# Mutations in a two-helix minibinder against an M67 family peptidase

The surface of the target that this binder covers is largely helical and strongly basic. Arginines, a lysine and a histidine stand around a smaller patch of leucine, alanine and proline, and neighbouring loops add two glutamates, a valine and another proline. The target is an M67 family peptidase from Sphingosinicellaceae, and the sequence below may be a single domain of it. The binder is a 71-residue minibinder whose two long helices supply most of its contacts.

Every structure and every binding outcome described here comes from a structure prediction model; no assay has measured any of them.

Target sequence: MNGQIASCTIATVALESMQAHARSAAPLEACGLLLGHAGSIRAAISTKNVAPHPERSFEIDPAALLREHREARGHGEAVIGHYHSHPNGSLEPSKTDAARAVEDGQLWIIVSAAGVCAWQAVAGGALHGRFAPVELVVV

Starting binder sequence: FDEEDIRELFELLLRRFQRMVRRYLREARTGGRDPDEVLSGIADAYERFLRQLRALLKLSEEERRRRRRAQ

Here is the predicted structure of the unmutated complex.
Amino acid sequence: MNGQIASCTIATVALESMQAHARSAAPLEACGLLLGHAGSIRAAISTKNVAPHPERSFEIDPAALLREHREARGHGEAVIGHYHSHPNGSLEPSKTDAARAVEDGQLWIIVSAAGVCAWQAVAGGALHGRFAPVELVVV
Amino acid sequence: FDEEDIRELFELLLRRFQRMVRRYLREARTGGRDPDEVLSGIADAYERFLRQLRALLKLSEEERRRRRRAQ
């Protein structure tokens, strides 16, 4: 309820970057970090997928995770979420994703050939008890 | 990365790991998941956390080498 958002702006270049990354990484899952403020994605930073089985799972490179958290703090921004791609075409996070979504308010963007959908991790969210949909508004 | 950066990032990773294990335990308590699925999820969380710690140690070592070369 508190901190839950219905929509979030996203820079055109960030949207295009995520989609390009998903296409180039296929059939592996692409992943990356979202920078900005609550309700406003300024940038999507591509990261290496270091999962043991990147064709069906993702894990963001810890070096990139660490670097981007430090950089955002230094510039008055935050890492407000991440994206990953679903080579199978799904735009919904899985039950496994829900178990991993332990930070309330974080954005989860799913990219696939079918498009781009955003979700916010919230207590009691309609999807898997964890995610609520967020409308992306391209700016 | 300096020593303070490494410490802060370790604490972030530790908090995420702890929350994930607690979430799996809650799901087991509420009867929403097969016990084997809960154990597998917790094992995966431990393995992920261990990989993250090893990456952090590597970054710390690389930073110490870089500082020595810069002197």

In the modelled starting complex, binder Leu9, Leu56 and Phe1 cover target Leu66, while binder Leu59 lies on target Ala63. Charged pairs surround this apolar centre: binder Asp5 and Glu8 with target Arg73, binder Arg16 with target Glu103, and binder Arg51 with target Glu59. Binder Arg23 reaches the backbone of target Ala98, but sits near the like-charged Arg130.

Each mutant below is compared with the baseline, the best design so far. Mutations are carried forward only when predicted binding improves; otherwise the baseline stays as it is.

## Leu9Ala/Arg16Lys/Arg19Leu

Relative to the baseline, Leu9Ala/Arg16Lys/Arg19Leu makes the binder a poorer predicted binder of the target. All three positions lie on helix 1. In the baseline, Leu9 covers target Leu66, Arg16 pairs with target Glu103, and Arg19 rests against target Val102. The model gives no reliable placement for the mutant, so its new contacts cannot be read. Alanine's smaller apolar surface at position 9 may contribute, but the three changes cannot be separated.

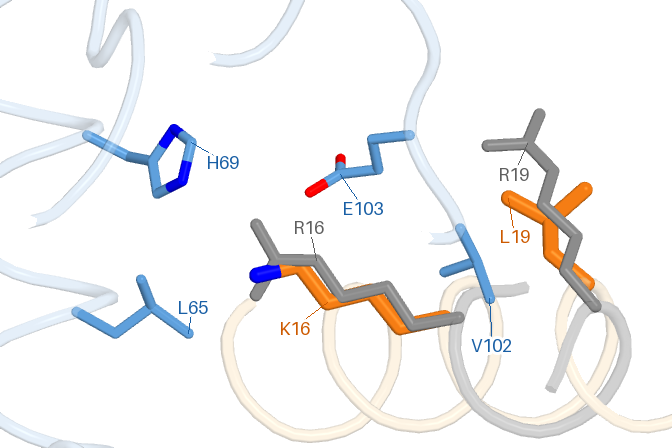
Close-up of Arg16Lys and Arg19Leu with target residues Leu65, His69, Val102 and Glu103; the old side chains are gray, the new ones orange and the target's residues blue. The close-ups each come from a single predicted structure, whose polar contacts are dashed; the discussion ignores those that don't recur across predictions.

## Arg16Asn

Here is the takeaway for Arg16Asn: predicted binding holds steady. Arg16, on helix 1, makes a salt bridge with target Glu103. Asn16 replaces it with a hydrogen bond to the same glutamate and also touches target Val102. Asparagine is uncharged but polar, so the retained hydrogen bond probably compensates for the lost charge pairing.

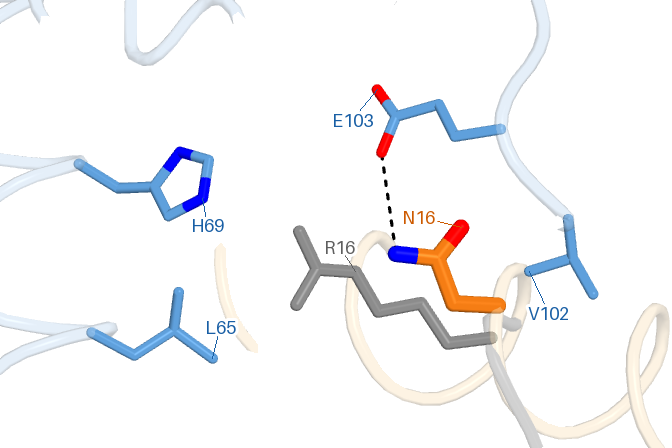
Close-up of Arg16Asn with target residues Leu65, His69, Val102 and Glu103.

## Gln52Asn

The Gln52Asn mutant is built from the baseline and is, by prediction, the weaker binder of the target. On helix 2, Gln52 only grazes target Glu59 and Pro62, whereas the shorter Asn52 settles against Pro62. Elsewhere, binder Arg48 gains a salt bridge with target Glu59, and binder Arg23 loses its hydrogen bond to the backbone of target Ala98. With contacts both gained and lost, the modelled interface does not clearly explain the decline.

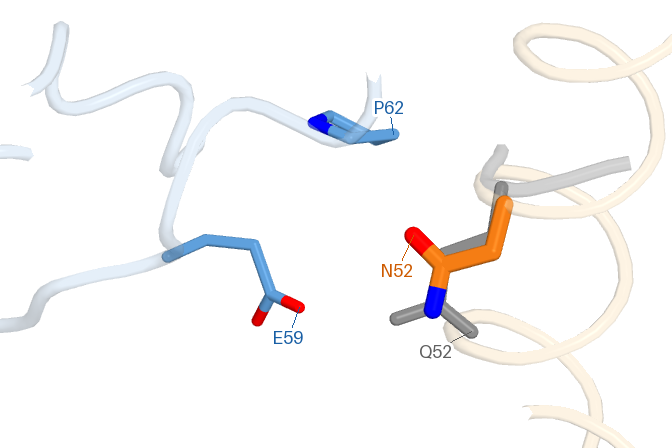
Close-up of Gln52Asn with target residues Glu59 and Pro62.

## Ala55Met

Bearing the Ala55Met mutation, the binder is predicted to hold the target with unchanged strength. Ala55 sits on helix 2 against target Pro62. Met55 keeps that contact and extends to target Val50. The longer apolar side chain suits these apolar neighbours, but the extra contact brings no computed gain.

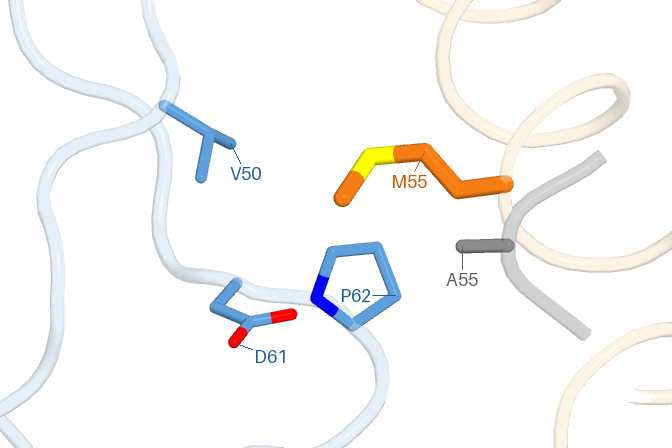
Close-up of Ala55Met with target residues Val50, Asp61 and Pro62.

## Arg19Pro

Introducing Arg19Pro into the binder lowers its predicted affinity for the target. Arg19 lies within helix 1, with its side chain against target Val102. No dependable placement emerges for Pro19, so its contacts remain unknown. Proline fits poorly inside a helix, and a disturbed helix 1 is the likeliest reason for the loss.

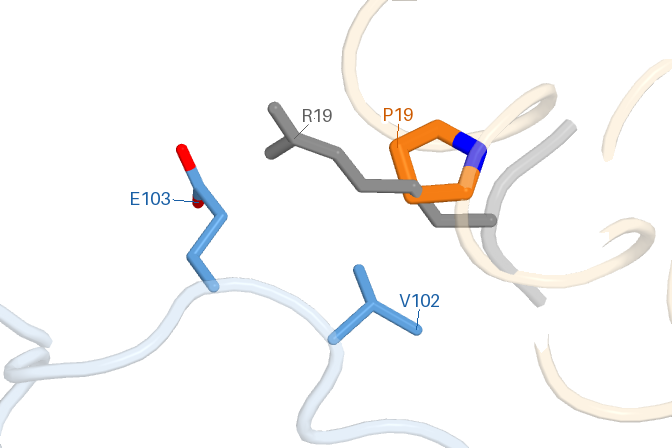
Close-up of Arg19Pro with target residues Val102 and Glu103.

## Asp5Glu/Arg23Tyr/Arg51His

The Asp5Glu/Arg23Tyr/Arg51His mutant shows poorer predicted binding. On helix 1, Asp5 bridges target Arg70 and Arg73; Glu5 lies against Leu66 and Arg70 without either salt bridge. Tyr23 keeps Arg23's contact with target Ala99 but loses the hydrogen bond to the target backbone. On helix 2, Arg51 pairs with target Glu59, while His51 merely brushes Val50. Binder Arg48 and Gln52 now engage Glu59, but binder Leu12 and Arg16 lose their packing on His69 and Glu103. The missing charge pairs may account for the decline, though the mutations are not tested singly here.

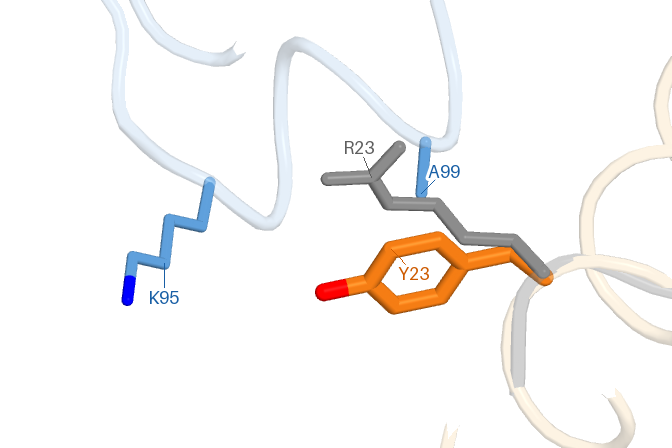
Close-up of Arg23Tyr, with the old binder laid onto the new pose and target residues Lys95 and Ala99 drawn.

## Leu59Ile

Relative to the baseline, Leu59Ile makes the binder a better predicted binder of the target. Position 59 is on helix 2, facing target Ala63. Leucine and isoleucine both rest on that alanine, and no other contact is recorded as changing. Both are apolar and of equal size, so the listed contacts do not explain the gain; a subtler difference in fit is possible. Ile59 joins the baseline.

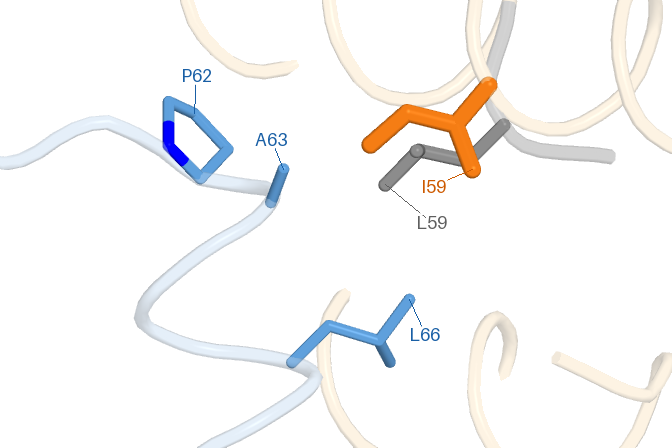
Close-up of Leu59Ile with target residues Pro62, Ala63 and Leu66.

## Leu12Gln/Tyr24Asp/Arg48Asp

Here is the takeaway for Leu12Gln/Tyr24Asp/Arg48Asp: predicted binding deteriorates sharply. On helix 1, Leu12 leaves target His69, and Gln12 forms a hydrogen bond with Glu103 instead. Tyr24 covers target Ala99, but Asp24 has no lasting contact. On helix 2, Arg48 lies against target Arg100, whereas Asp48 comes close to the like-charged Glu59. The whole pose shifts, and binder Asp5 and Glu8 lose salt bridges to target Arg70 and Arg73. Repulsion between Asp48 and Glu59 probably contributes, but the separate effects remain unknown.

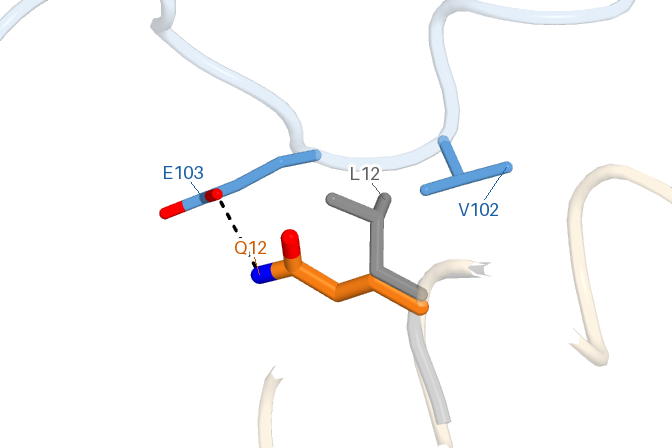
Close-up of Leu12Gln, with the old binder laid onto the new pose and target residues Val102 and Glu103 drawn.

## Leu12Arg/Arg16Asn/Arg33Phe

The Leu12Arg/Arg16Asn/Arg33Phe mutant is built from the baseline and is, by prediction, the stronger binder of the target. On helix 1, Leu12 rests on target His69; Arg12 instead forms a hydrogen bond with His69 and a salt bridge with Glu103. Asn16 again replaces Arg16's salt bridge to Glu103 with a hydrogen bond. In the loop between the helices, Arg33 only skims target Lys95 and Ala99, while Phe33 lies firmly against both. Binder Glu37 also gains a salt bridge with Lys95.

Moving the positive charge from position 16 to 12 keeps Glu103 paired, which may help. Arg16Asn alone is neutral in the earlier baseline, but nothing separates the contributions of Arg12 and Phe33. All three mutations enter the baseline.

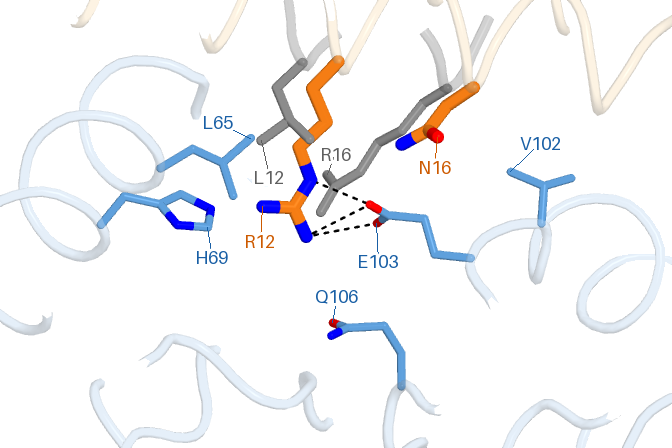
Close-up of Arg16Asn and Leu12Arg with target residues Leu65, His69, Val102, Glu103 and Gln106.

## Met20Glu

Bearing the Met20Glu mutation, the binder is predicted to hold the target more strongly. Met20, on helix 1, lies against target Arg100 and Val102. Glu20 stays on Arg100 and touches Ala99 rather than Val102. An acidic side chain beside an arginine is favourable in charge, which offers a plausible reason, although the model shows no definite salt bridge. Glu20 is carried forward.

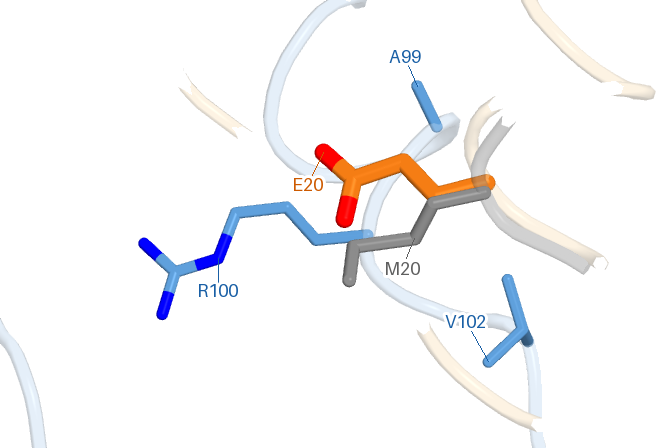
Close-up of Met20Glu with target residues Ala99, Arg100 and Val102.

## Ala55Asn

Introducing Ala55Asn into the binder lowers its predicted affinity for the target. This helix 2 position faces target Pro62, and Asn55 still touches it. Nearby, binder Gln52 loses its own contact with Pro62; on helix 1, binder Arg23 gives up a hydrogen bond to the backbone of target His128 but packs against Arg130. A polar amide suits the apolar proline less well than alanine does, which may explain the drop.

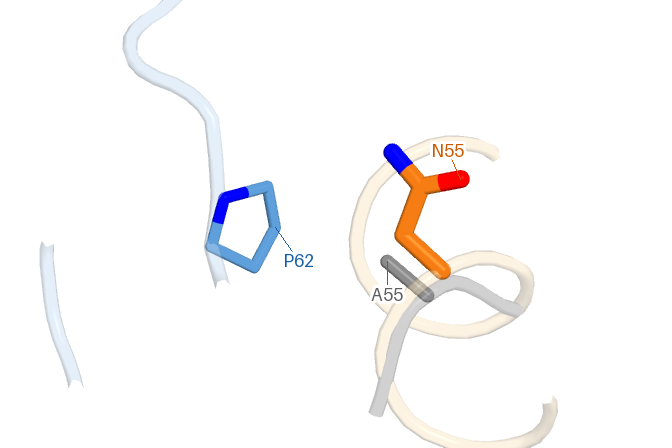
Close-up of Ala55Asn with target residue Pro62.

## Arg23Trp

The Arg23Trp mutant shows unchanged predicted binding. In the baseline, Arg23 on helix 1 touches target Ala99, hydrogen-bonds to the backbone of His128 and sits near the like-charged Arg130. Trp23 gives up the hydrogen bond and the charge clash, and spreads over Ala98 and Ala99. Binder Leu56 also loses its contact with target Leu66. These gains and losses probably offset one another.

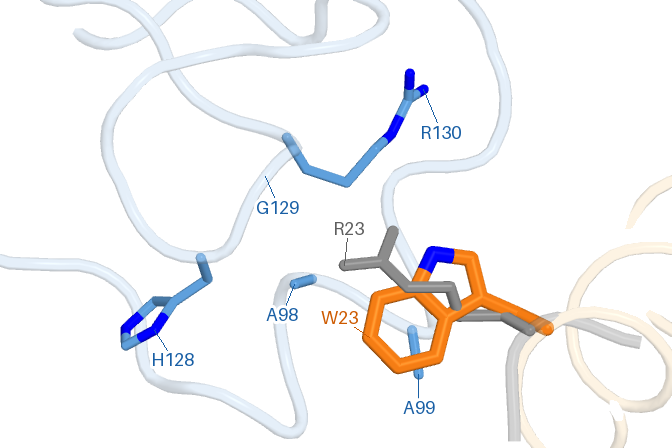
Close-up of Arg23Trp with target residues Ala98, Ala99, His128, Gly129 and Arg130.

## Phe17Ser

Relative to the baseline, Phe17Ser makes an equivalent predicted binder of the target. Phe17 is on helix 1 but has no lasting contact with the target, and neither does Ser17. The neighbouring binder Asn16 loses its hydrogen bond to target Glu103, evidently without a notable computed cost. Position 17's lack of direct contact fits the neutral result.

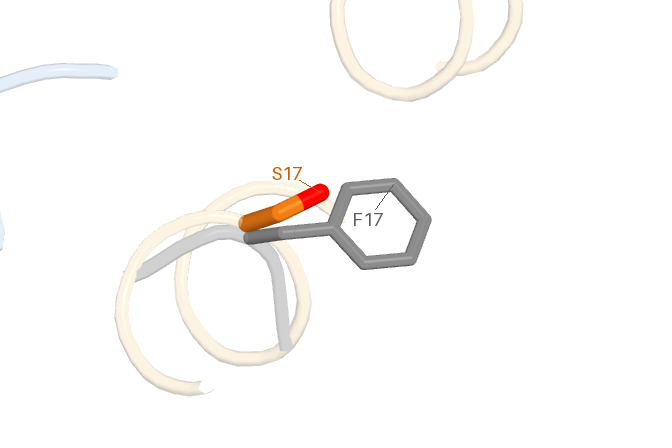
Close-up of Phe17Ser, with no target residue close enough to be drawn.

## Arg64Ala

Here is the takeaway for Arg64Ala: predicted binding holds steady. Arg64 lies towards the end of helix 2, and neither it nor Ala64 maintains contact with the target. Removing this positive charge alters no listed contact, so the neutral outcome is unsurprising.

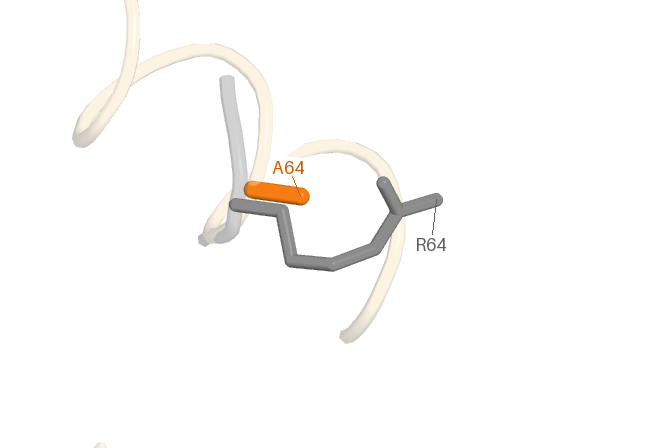
Close-up of Arg64Ala, with no target residue close enough to be drawn.

## Leu9His/Tyr24Phe/Ile59Phe

The Leu9His/Tyr24Phe/Ile59Phe mutant is built from the baseline and is, by prediction, the weaker binder of the target. On helix 1, Leu9 covers target Leu65 and Leu66; His9 keeps Leu66 but exchanges Leu65 for His69. Phe24 retains Tyr24's contact with target Ala99. On helix 2, Ile59 sits on Ala63 and Leu66, whereas Phe59 leaves Ala63 and spreads over Leu66, Arg67 and Arg70. Binder Phe1 and Ile6 also lose contact with Leu66. The bulkier Phe59 may disturb this apolar cluster, but His9 changes it too, and their effects cannot be divided.

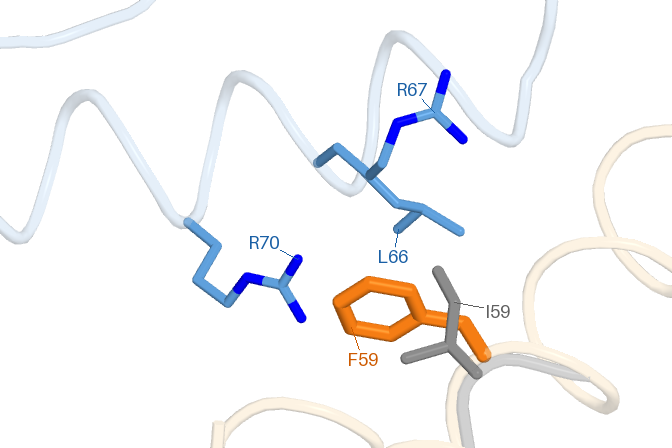
Close-up of Ile59Phe, with the old binder laid onto the new pose and target residues Leu66, Arg67 and Arg70 drawn.

## Arg23Val

Bearing the Arg23Val mutation, the binder is predicted to hold the target with unchanged strength. Val23, on helix 1, keeps the contact with target Ala99 but loses Arg23's hydrogen bond to the backbone of His128. It also removes the positive charge near target Arg130. As with Trp23, relief from that repulsion may balance the lost hydrogen bond.

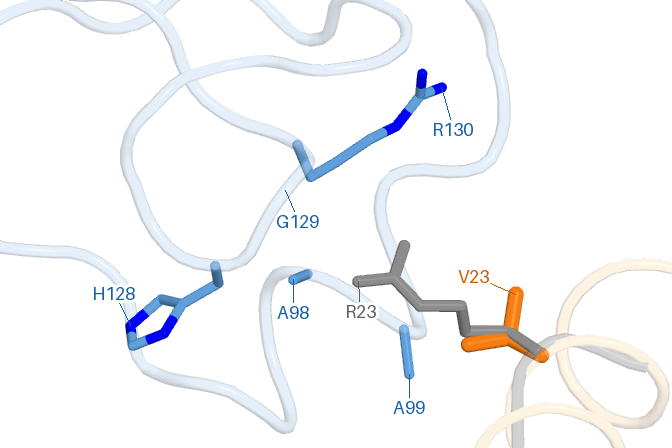
Close-up of Arg23Val with target residues Ala98, Ala99, His128, Gly129 and Arg130.

## Ser40Gln

Introducing Ser40Gln into the binder keeps its predicted affinity for the target. Position 40 is on helix 2, where neither serine nor the longer glutamine forms a stable contact with the target. Exchanging one polar side chain for another away from the interface gives little reason to expect a change.

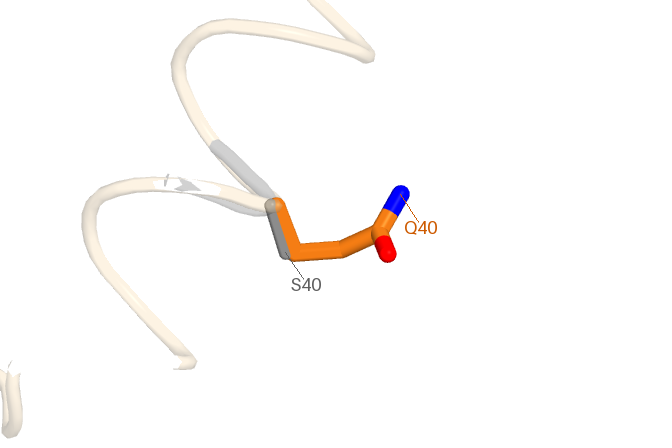
Close-up of Ser40Gln, with no target residue close enough to be drawn.

## Gly32Ala

The Gly32Ala mutant shows unchanged predicted binding. Gly32, in the loop between the helices, makes a hydrogen bond to target Lys95 through its backbone, and Ala32 preserves it. Binder Arg23 additionally packs against target Arg130. Because the loop's contact does not depend on a side chain, the small methyl group probably matters little.

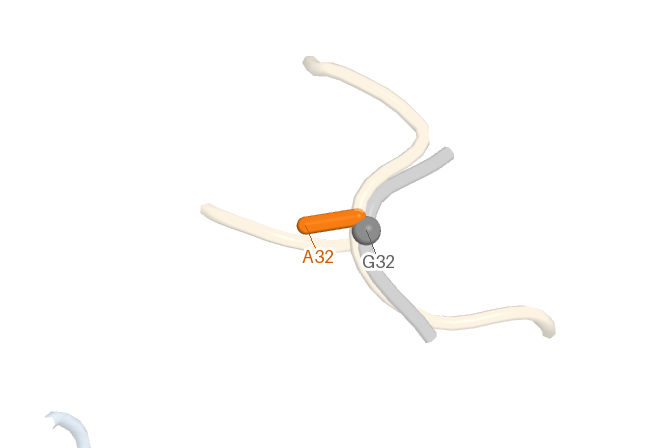
Close-up of Gly32Ala, with no target residue close enough to be drawn.

## The final design

The overall best design carries Leu12Arg, Arg16Asn, Met20Glu, Arg33Phe and Leu59Ile. It is predicted to bind far better than the starting design, and its modelled interface is confident.

Final binder sequence: FDEEDIRELFERLLRNFQREVRRYLREARTGGFDPDEVLSGIADAYERFLRQLRALLKISEEERRRRRRAQ

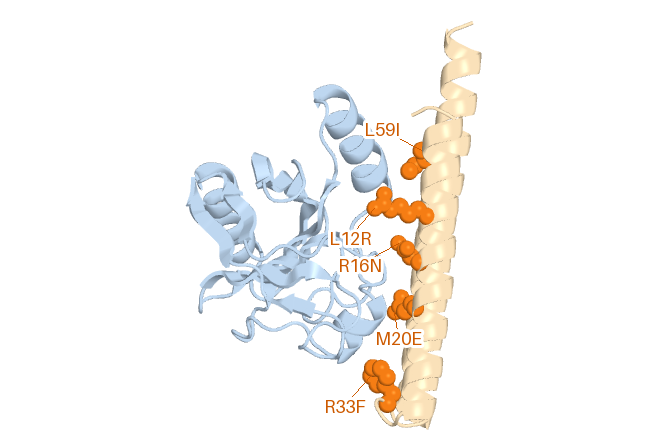
The whole final complex, with the target pale blue, the binder pale orange and the side chains that differ from the start shown as orange spheres.

## What this target wants from a binder

The predictions favor an apolar core framed by matched charges. Binder Phe1, Ile6, Leu9, Leu56 and Ile59 cover target Leu66, with Ile59 also reaching Ala63. At position 59, isoleucine is favored over leucine; phenylalanine appears only in a weaker combination. Alanine and histidine at position 9 likewise appear only in weaker combinations, so the case for leucine there is suggestive. Position 55, facing target Pro62, accepts alanine or methionine but not asparagine, which favors an apolar side chain. At position 52, glutamine is favored over asparagine, for reasons the contacts leave unclear.

Around this core, charge should complement the target. Arg12 can pair with target Glu103 while Asn16 hydrogen-bonds to it, and Phe33 can cover Lys95; their shared gain leaves the individual contributions uncertain. Glutamate at position 20 suits the neighbourhood of Arg100. Asp5 facing Arg73, Glu37 facing Lys95 and Arg51 facing Glu59 are sensible pairs to keep, though none is tested alone. Aspartate at position 48, close to Glu59, looks unwise, but it appears only in a combination that fares much worse.

Position 23 is tolerant: arginine, tryptophan and valine are predicted to perform alike. Single changes at positions 17, 32, 40 and 64 are also neutral, leaving room to adjust other properties. The clearest warning concerns proline at position 19, within helix 1. More broadly, the predictions favor keeping both helices intact, the centre apolar, and like charges away from the target's arginines and glutamates.